Side-chain changes in a nanobody designed against a DUF7674 domain protein

The target was a DUF7674 domain-containing protein from Sphingobacterium.

Target sequence: MKKLNQYRAGLFMVLHYREIRSEIRPLMRKHNFAGVLQAIVNHLRTLREEGNIDKICRHIRFLGRIYARGNHYVKYILENLFIRSLRGLERTSTNTEWGTIQQHLPLMFLSIYAEQKKGHVII

Starting nanobody, numbered sequentially along the chain: QVQLQESGGGLVQAGGSLRLSCAVSGILLDDDDLYWYRQAPGKQRELVAIILSGNNRFYADSAKGRFTISRDNTKNTVYLQMDNLKPEDTAVYYCNARIRGRKYWGQGTQVTVSS

Modelled complex:
Amino acid sequence: MKKLNQYRAGLFMVLHYREIRSEIRPLMRKHNFAGVLQAIVNHLRTLREEGNIDKICRHIRFLGRIYARGNHYVKYILENLFIRSLRGLERTSTNTEWGTIQQHLPLMFLSIYAEQKKGHVII
Amino acid sequence: QVQLQESGGGLVQAGGSLRLSCAVSGILLDDDDLYWYRQAPGKQRELVAIILSGNNRFYADSAKGRFTISRDNTKNTVYLQMDNLKPEDTAVYYCNARIRGRKYWGQGTQVTVSS
């Protein structure tokens, strides 16, 4: 199966994220995949503030599927914008809410997040 | 110098249980990230269970409720308890540790589940 590049991943994101589609579509036209991911990260923060944990969990699982199929650039952007942003979700969530979010993170995301929190440098 | 050695695999009937062990030598385990992967014939290696720092444990959907990852630092060993085994669990199981910025892999142990 062919790996997803940023344009195909972005198209899936436009279709999936209906509530911010009007923000994402212009960013895709400018070939700004990092901007698309930042818009998604901001949307997840809004859902966190609203207490909408169910939507957060569904969106996280979607991003996991994109990551699994993504090429190196798609993976890189997800790791450095989305996964790195999980610190903010953890900080602003109760223990129960964060526990629920963690249980819906794909194992690969949990692994990468754990490394980011430790500040691991491969020597 | 650092070695990971899996054991405890074998042939088991569906519904049975196995306990895999991963003995670590050459370095002492502390609060390290520990992983079990598996690879079935013709398939990509997949992550099955992890212990992260603070002893937080997480499982793949296929393993939830049936598999338990644990560690015993006094024996320098990582375990995977596998209950209610299914033919789909047939694979080579690998332990993996990330210790002080380095990744270490075991050689794997075969688990075969017959109907």

All structures and effects on binding were computed, and none has been tested by experiment.

Mutant 1. One would expect Leu52Trp/Phe58Leu to bind more weakly than its parent, the starting design. In the parent's CDR2, Leu52 rested on the target's Ala114, and Phe58 lay against its Gln102 and Leu110. The mutant could not be placed reliably on the target. Tryptophan may have been too bulky, or leucine a poor substitute for the ring, but the two were not separated.

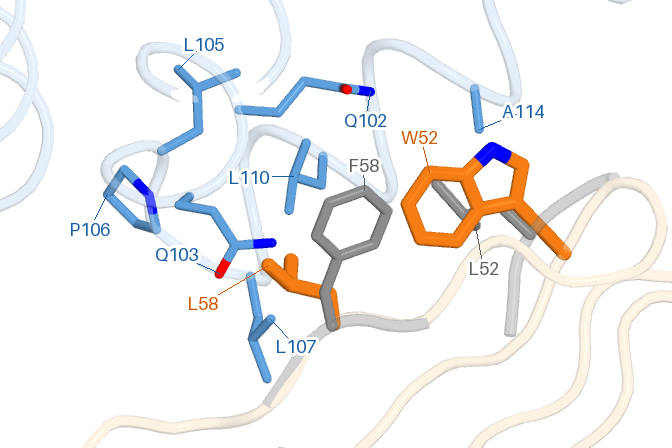
Leu52Trp/Phe58Leu laid onto the parent's pose near target Gln102, Leu110 and Ala114, with old side chains in gray, new ones in orange and target residues in blue. Throughout, dashed lines are the polar contacts of just the one model drawn; a bond that most other predictions lack is treated as absent in the text.

Mutant 2. With Asp32Tyr/Arg98His, binding dropped, according to the model. Asp32 in CDR1 had no consistent contact, whereas Arg98 in CDR3 formed a salt bridge with the target's Glu115. A shorter, mostly neutral histidine would hardly keep that bridge, though without a dependable structure neither mutation could be blamed.

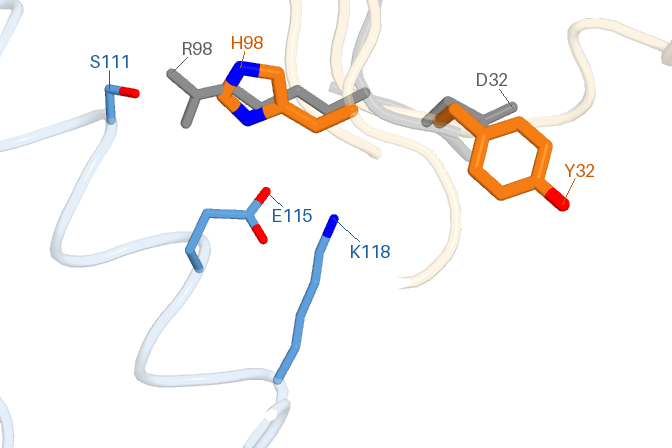
Asp32Tyr/Arg98His, with target Ser111, Glu115 and Lys118.

Mutant 3. When Asp32Met/Tyr59Phe was introduced into the parent, predicted binding declined. Tyr59 in CDR2 had only grazed the target's Leu107, and Asp32 had no steady partner. The mutant's placement was uncertain, and such marginal contacts did not explain the loss.

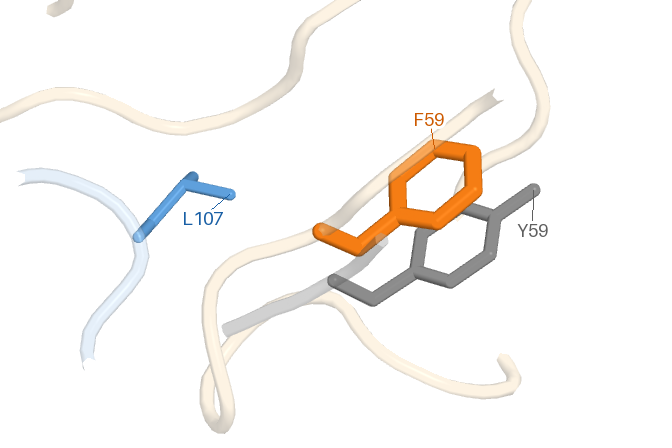
Tyr59Phe, with target Leu107.

Mutant 4. Asp32His/Arg57Tyr made for a worse predicted binder. Arg57 in CDR2 had just brushed the target's Gln103, and again no trustworthy arrangement emerged. Every replacement of Asp32 had now fared poorly, which hinted at an indirect role, but each had come with a second mutation.

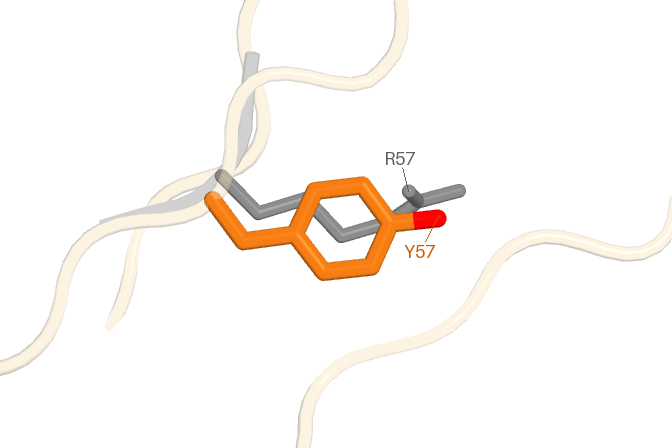
Arg57Tyr, with no target residue close enough to be drawn.

Mutant 5. The Tyr35Lys/Phe58Leu mutant showed reduced binding in the prediction. Tyr35 in CDR1 had lightly touched the target's Ser111, while Phe58 covered its Gln102 and Leu110. Both aromatic rings were removed, perhaps costing packing surface, and the new contacts could not be determined.

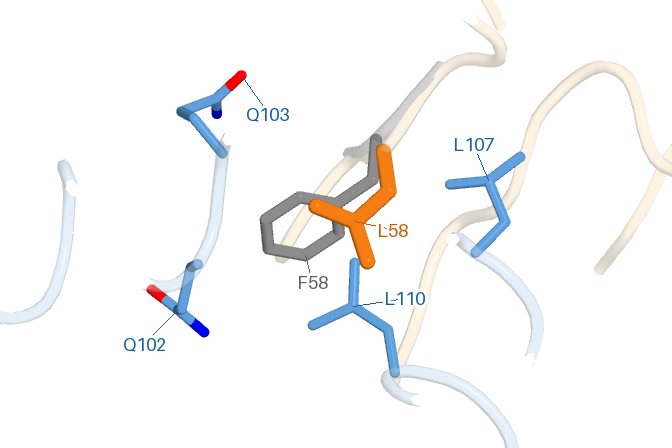
Phe58Leu laid onto the parent's pose, with target Gln102, Gln103, Leu107 and Leu110.

Mutant 6. One would expect Arg98Leu to bind about as tightly as the parent. Leucine still leaned on the target's Glu115 but could not form arginine's salt bridge. That bridge therefore seemed to contribute little overall, as is common for exposed ion pairs that compete with water. The starting design remained the parent.

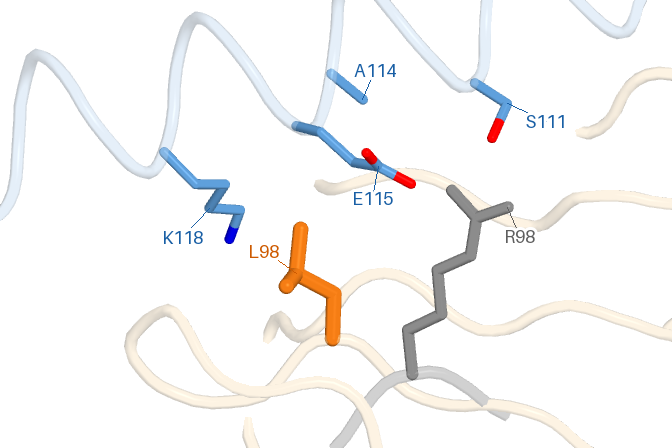
Arg98Leu, with target Ser111, Ala114, Glu115 and Lys118.

Mutant 7. With Phe58Leu/Gly101Leu, modeled binding fell. Gly101 in CDR3 had skimmed the target's Val121, and a side chain there could have crowded the target or restricted the loop. No reliable complex was obtained. Leucine at 58 was also a suspect, having accompanied a decline each time, though never on its own.

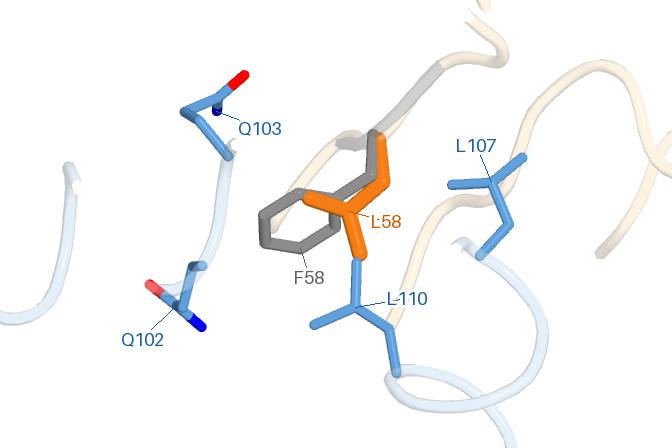
Phe58Leu laid onto the parent's pose, beside target Gln102, Gln103, Leu107 and Leu110.

Mutant 8. When Ser53Asp was introduced, predicted binding improved. Ser53 in CDR2 had scarcely reached the target's Lys118, whereas aspartate formed a salt bridge with it. This single mutation suggested that a negative charge suited the lysine-bearing stretch of the target helix. The mutant became the parent.

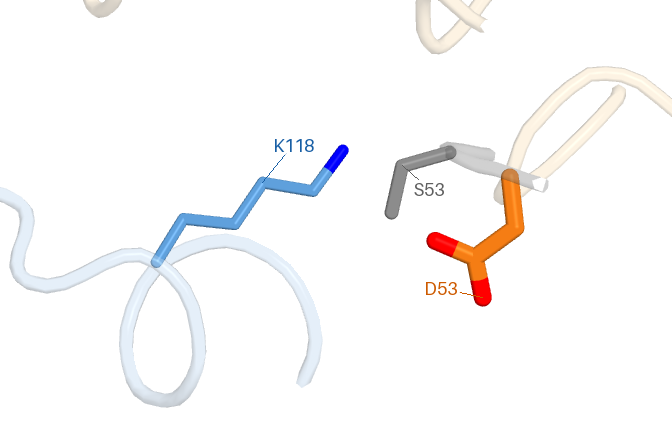
Ser53Asp, with target Lys118.

Mutant 9. Asp33Asn/Arg98Ser made for a far better predicted binder. In CDR1, Asp33 had been paired with the target's Lys118; asparagine stayed against that lysine and hydrogen-bonded to Glu115. Arg98, which in this parent lay against the target's His120, gave way to a serine that hydrogen-bonded to both Glu115 and His120. The binder's Asp31 now held Lys118 through a salt bridge and a backbone hydrogen bond, and its Tyr35 settled onto Ser111, while its Asp53 and Lys103 lost their bridges to Lys118 and Glu115, respectively. Small, neutral hydrogen-bond donors apparently suited the space around Glu115. Both mutations were carried forward, with their separate shares unknown.

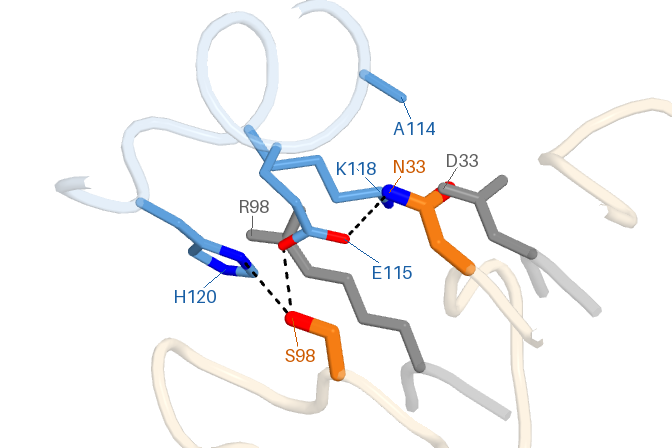
Asp33Asn/Arg98Ser, with target Ala114, Glu115, Lys118 and His120.

Mutant 10. The Phe58Glu/Tyr59Ser mutant showed greatly reduced binding in the model. Glutamate lost the ring's packing against the target's Gln102 and Leu110 and only skirted Leu107 and Leu110. Ser59, like the tyrosine, made a glancing contact with Leu107. The binder's Ile50 also left Ser111, although Asp53 regained Lys118. Putting a carboxylate in place of a ring beside leucines was the likelier cause, but it was not isolated.

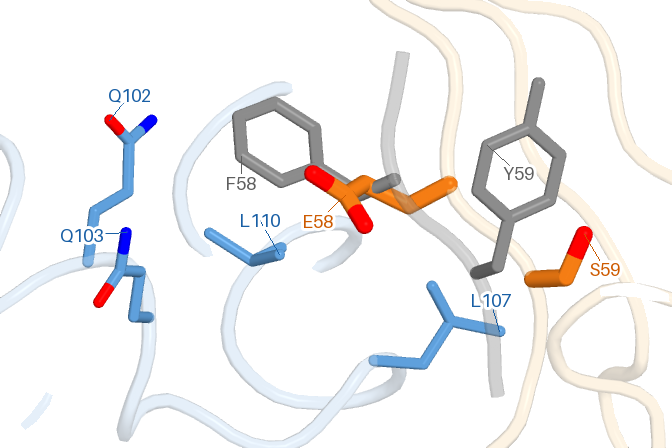
Phe58Glu/Tyr59Ser, with target Gln102, Gln103, Leu107 and Leu110.

Mutant 11. One would expect Leu52Val/Lys103Arg to bind far more tightly than the parent. Valine kept the contact with the target's Ala114 using a shorter side chain. In CDR3, Lys103 had no lasting partner, and arginine only brushed the target's Glu115. The binder's Asp53 gained a salt bridge with Lys117, while Ile50 lost its packing against Ser111. Valine may have let CDR2 sit more snugly on the helix, though the credit could not be divided. This mutant became the parent.

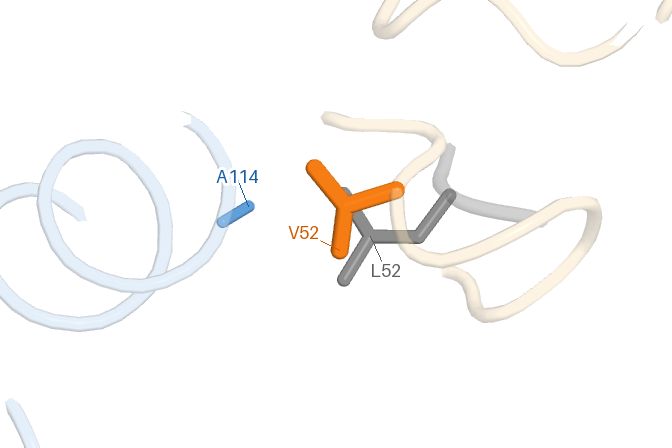
Leu52Val, with target Ala114.

Mutant 12. With Asn33Asp/Val52Leu, which restored two starting residues, computed binding dropped sharply. Asp33 recovered its bridge to the target's Lys118, but it now placed a negative charge beside Glu115, where asparagine had made a hydrogen bond. Leu52 only grazed the target's Leu110 and Ala114. The binder's Asp31 let go of Lys118, and Tyr35 lost a hydrogen bond to Glu115. New contacts, from Arg103 to the target's Ser111 and Glu115 and from Phe58 to its Gln103, did not compensate. Charge repulsion and a poorer fit at 52 could both have contributed.

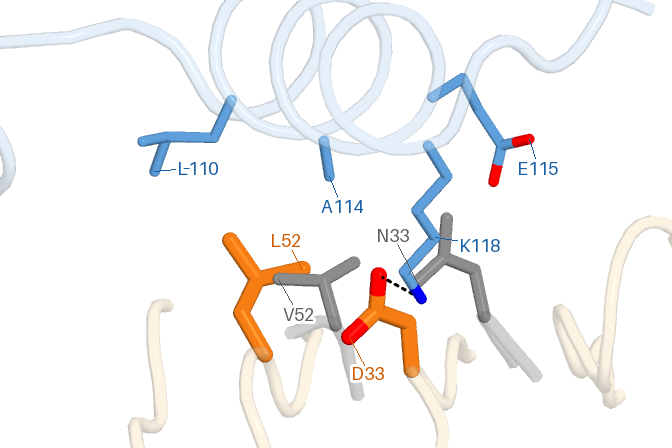
Asn33Asp/Val52Leu, with target Leu110, Ala114, Glu115 and Lys118.

Mutant 13. When Asp31Asn/Asn33Phe was introduced, predicted binding declined steeply. The mutations removed the charge that paired Asp31 with the target's Lys118 and the amide that bonded Asn33 to its Glu115. The mutant had no convincing position on the target, plausibly because this polar network had been disrupted on both sides.

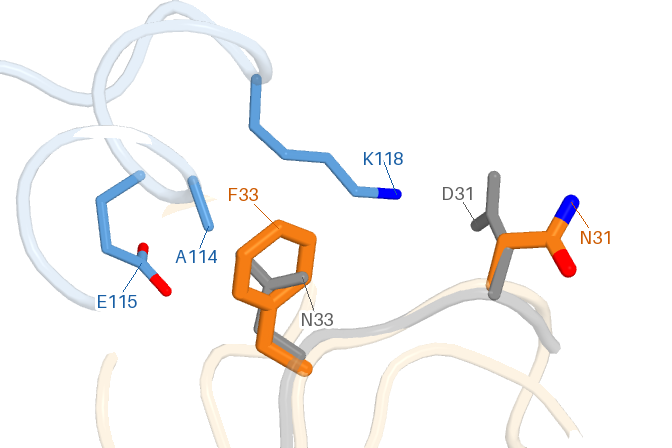
Asp31Asn/Asn33Phe laid onto the parent's pose, with target Ala114, Glu115 and Lys118.

Mutant 14. Val52Met made for a worse predicted binder. Methionine still rested on the target's Ala114, and the binder's Asn33 and Ile50 gained packing against Ala114 and Ser111, respectively. However, its Asp53 now lay near the target's like-charged Glu90. The longer side chain may have shifted the loop unfavorably, consistent with the declines in mutants that introduced tryptophan or leucine here.

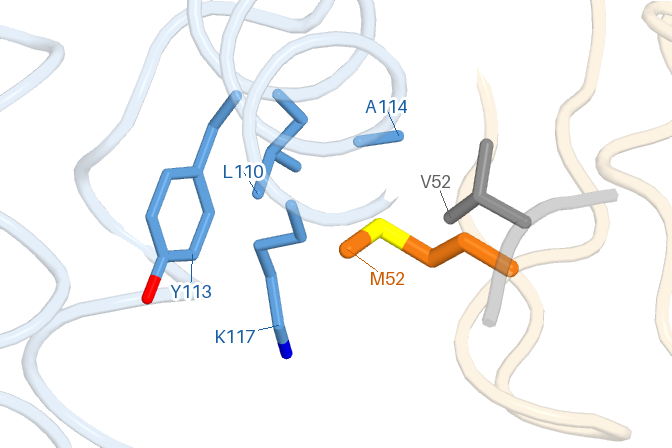
Val52Met, with target Leu110, Tyr113, Ala114 and Lys117.

Mutant 15. The Arg103Tyr mutant showed reduced binding in the prediction. Tyrosine lay against the target's Glu115 and Ile122, where arginine had only lightly met Glu115. The added packing did not help, perhaps because a positive charge near that glutamate was worth more, even without a salt bridge.

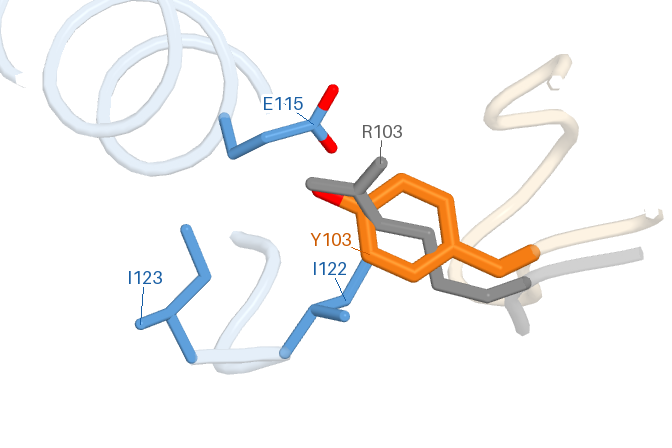
Arg103Tyr, with target Glu115, Ile122 and Ile123.

Mutant 16. One would expect Asp53Ser/Arg103Lys to bind more weakly than the parent. Serine gave up the bridge to the target's Lys117 and merely brushed Lys118. Lysine lay against the target's Ile123 instead of near Glu115, and the binder's Asp31 lost its bridge to Lys118. The result agreed with the earlier benefit of Asp53, although lysine may also have been an imperfect substitute for arginine.

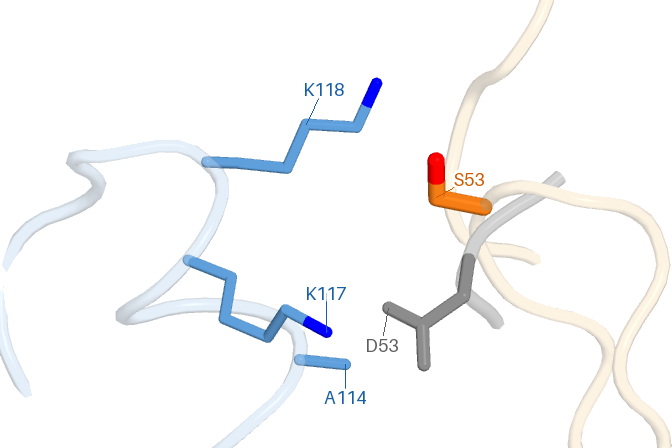
Asp53Ser, with target Ala114, Lys117 and Lys118.

Mutant 17. With Arg103Glu, binding fell, according to the model. Arginine's faint contact with the target's Glu115 disappeared, and glutamate found no stable partner. Reversing the charge presumably replaced a weak attraction to Glu115 with repulsion.

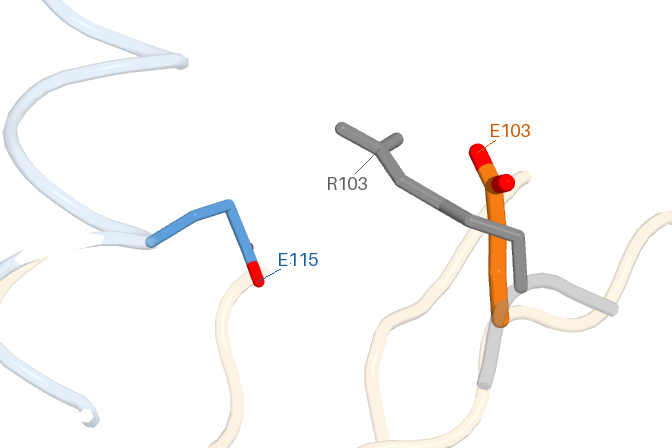
Arg103Glu, with target Glu115.

Mutant 18. When Asn33Asp/Asp53Ser was introduced, predicted binding declined greatly. In the parent, Asn33 had hydrogen-bonded to the target's Glu115, and Asp53 had paired with its Lys117. No dependable structure was obtained. The net charge was unchanged, so its placement seemed to matter: an acid had been taken from beside a lysine and put beside a glutamate.

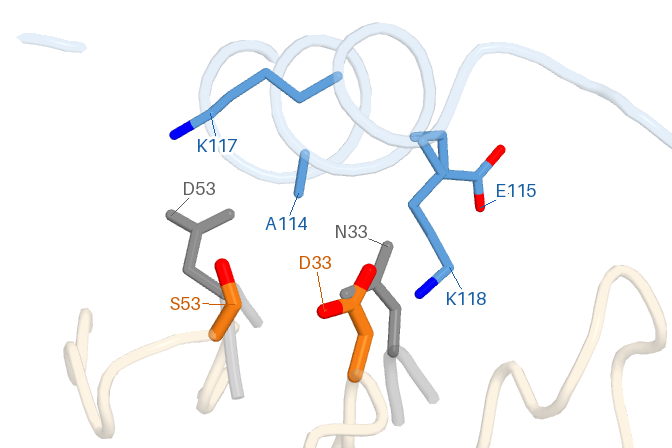
Asn33Asp/Asp53Ser, with target Ala114, Glu115, Lys117 and Lys118.

Mutant 19. Ser98Tyr/Arg100Gly made for a far worse predicted binder. Tyrosine pressed against the target's Glu115 but lost serine's hydrogen bonds to Glu115 and His120, and glycine gave up Arg100's slight contact with His120. The binder's Asn33 also lost its bond to Glu115, despite which Arg103 gained a salt bridge there. The ring probably disturbed the polar network, though glycine could also have loosened CDR3.

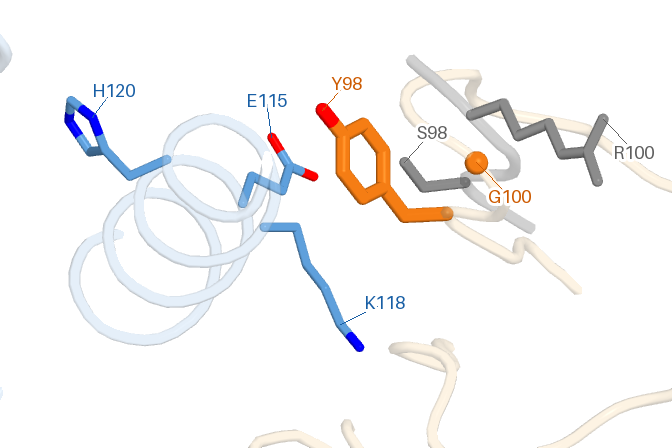
Ser98Tyr/Arg100Gly, with target Glu115, Lys118 and His120.

The best design was mutant 11, which carried Asp33Asn/Leu52Val/Ser53Asp/Arg98Ser/Lys103Arg. It had a confidently modeled interface and was predicted to bind far better than the starting nanobody.

Final sequence: QVQLQESGGGLVQAGGSLRLSCAVSGILLDDDNLYWYRQAPGKQRELVAIIVDGNNRFYADSAKGRFTISRDNTKNTVYLQMDNLKPEDTAVYYCNASIRGRRYWGQGTQVTVSS

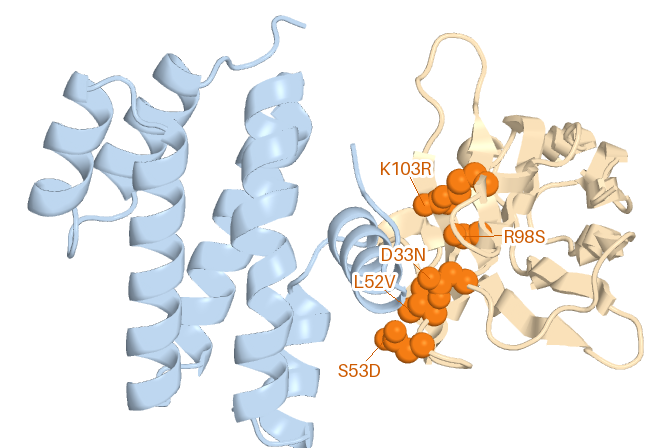
The whole final complex, with the target in pale blue, the binder in pale orange and the side chains that differ from the start as orange spheres.

So what did this target want from a binder? At one end of its largely helical site, the predictions favored hydrophobic cover. The binder's framework Leu47 met the target's Leu107, Ile50 met Leu107 and Leu110, and the ring of Phe58 met Gln102 and Leu110. Over the target's Ala114, they favored a compact valine at binder position 52.

At the other end, they favored precisely placed polar groups. The target's Glu115 took hydrogen bonds from the binder's neutral Asn33, Tyr35 and Ser98, with Arg103 nearby. The target's His120, in a loop, bonded to Ser98 and the backbone of Gly101. Acids belonged at binder positions 31 and 53, facing the target's Lys118 and Lys117, respectively.

The predictions argued against longer side chains at 52 and against tyrosine or glutamate at 103. On the evidence of paired mutations only, they also discouraged an acid at 33, bulky rings at 33 or 98, losing the ring at 58, and replacing Asp32. Extra packing or a new salt bridge was no guarantee of better predicted binding, especially when it came at the expense of the hydrogen bonds around the target's Glu115.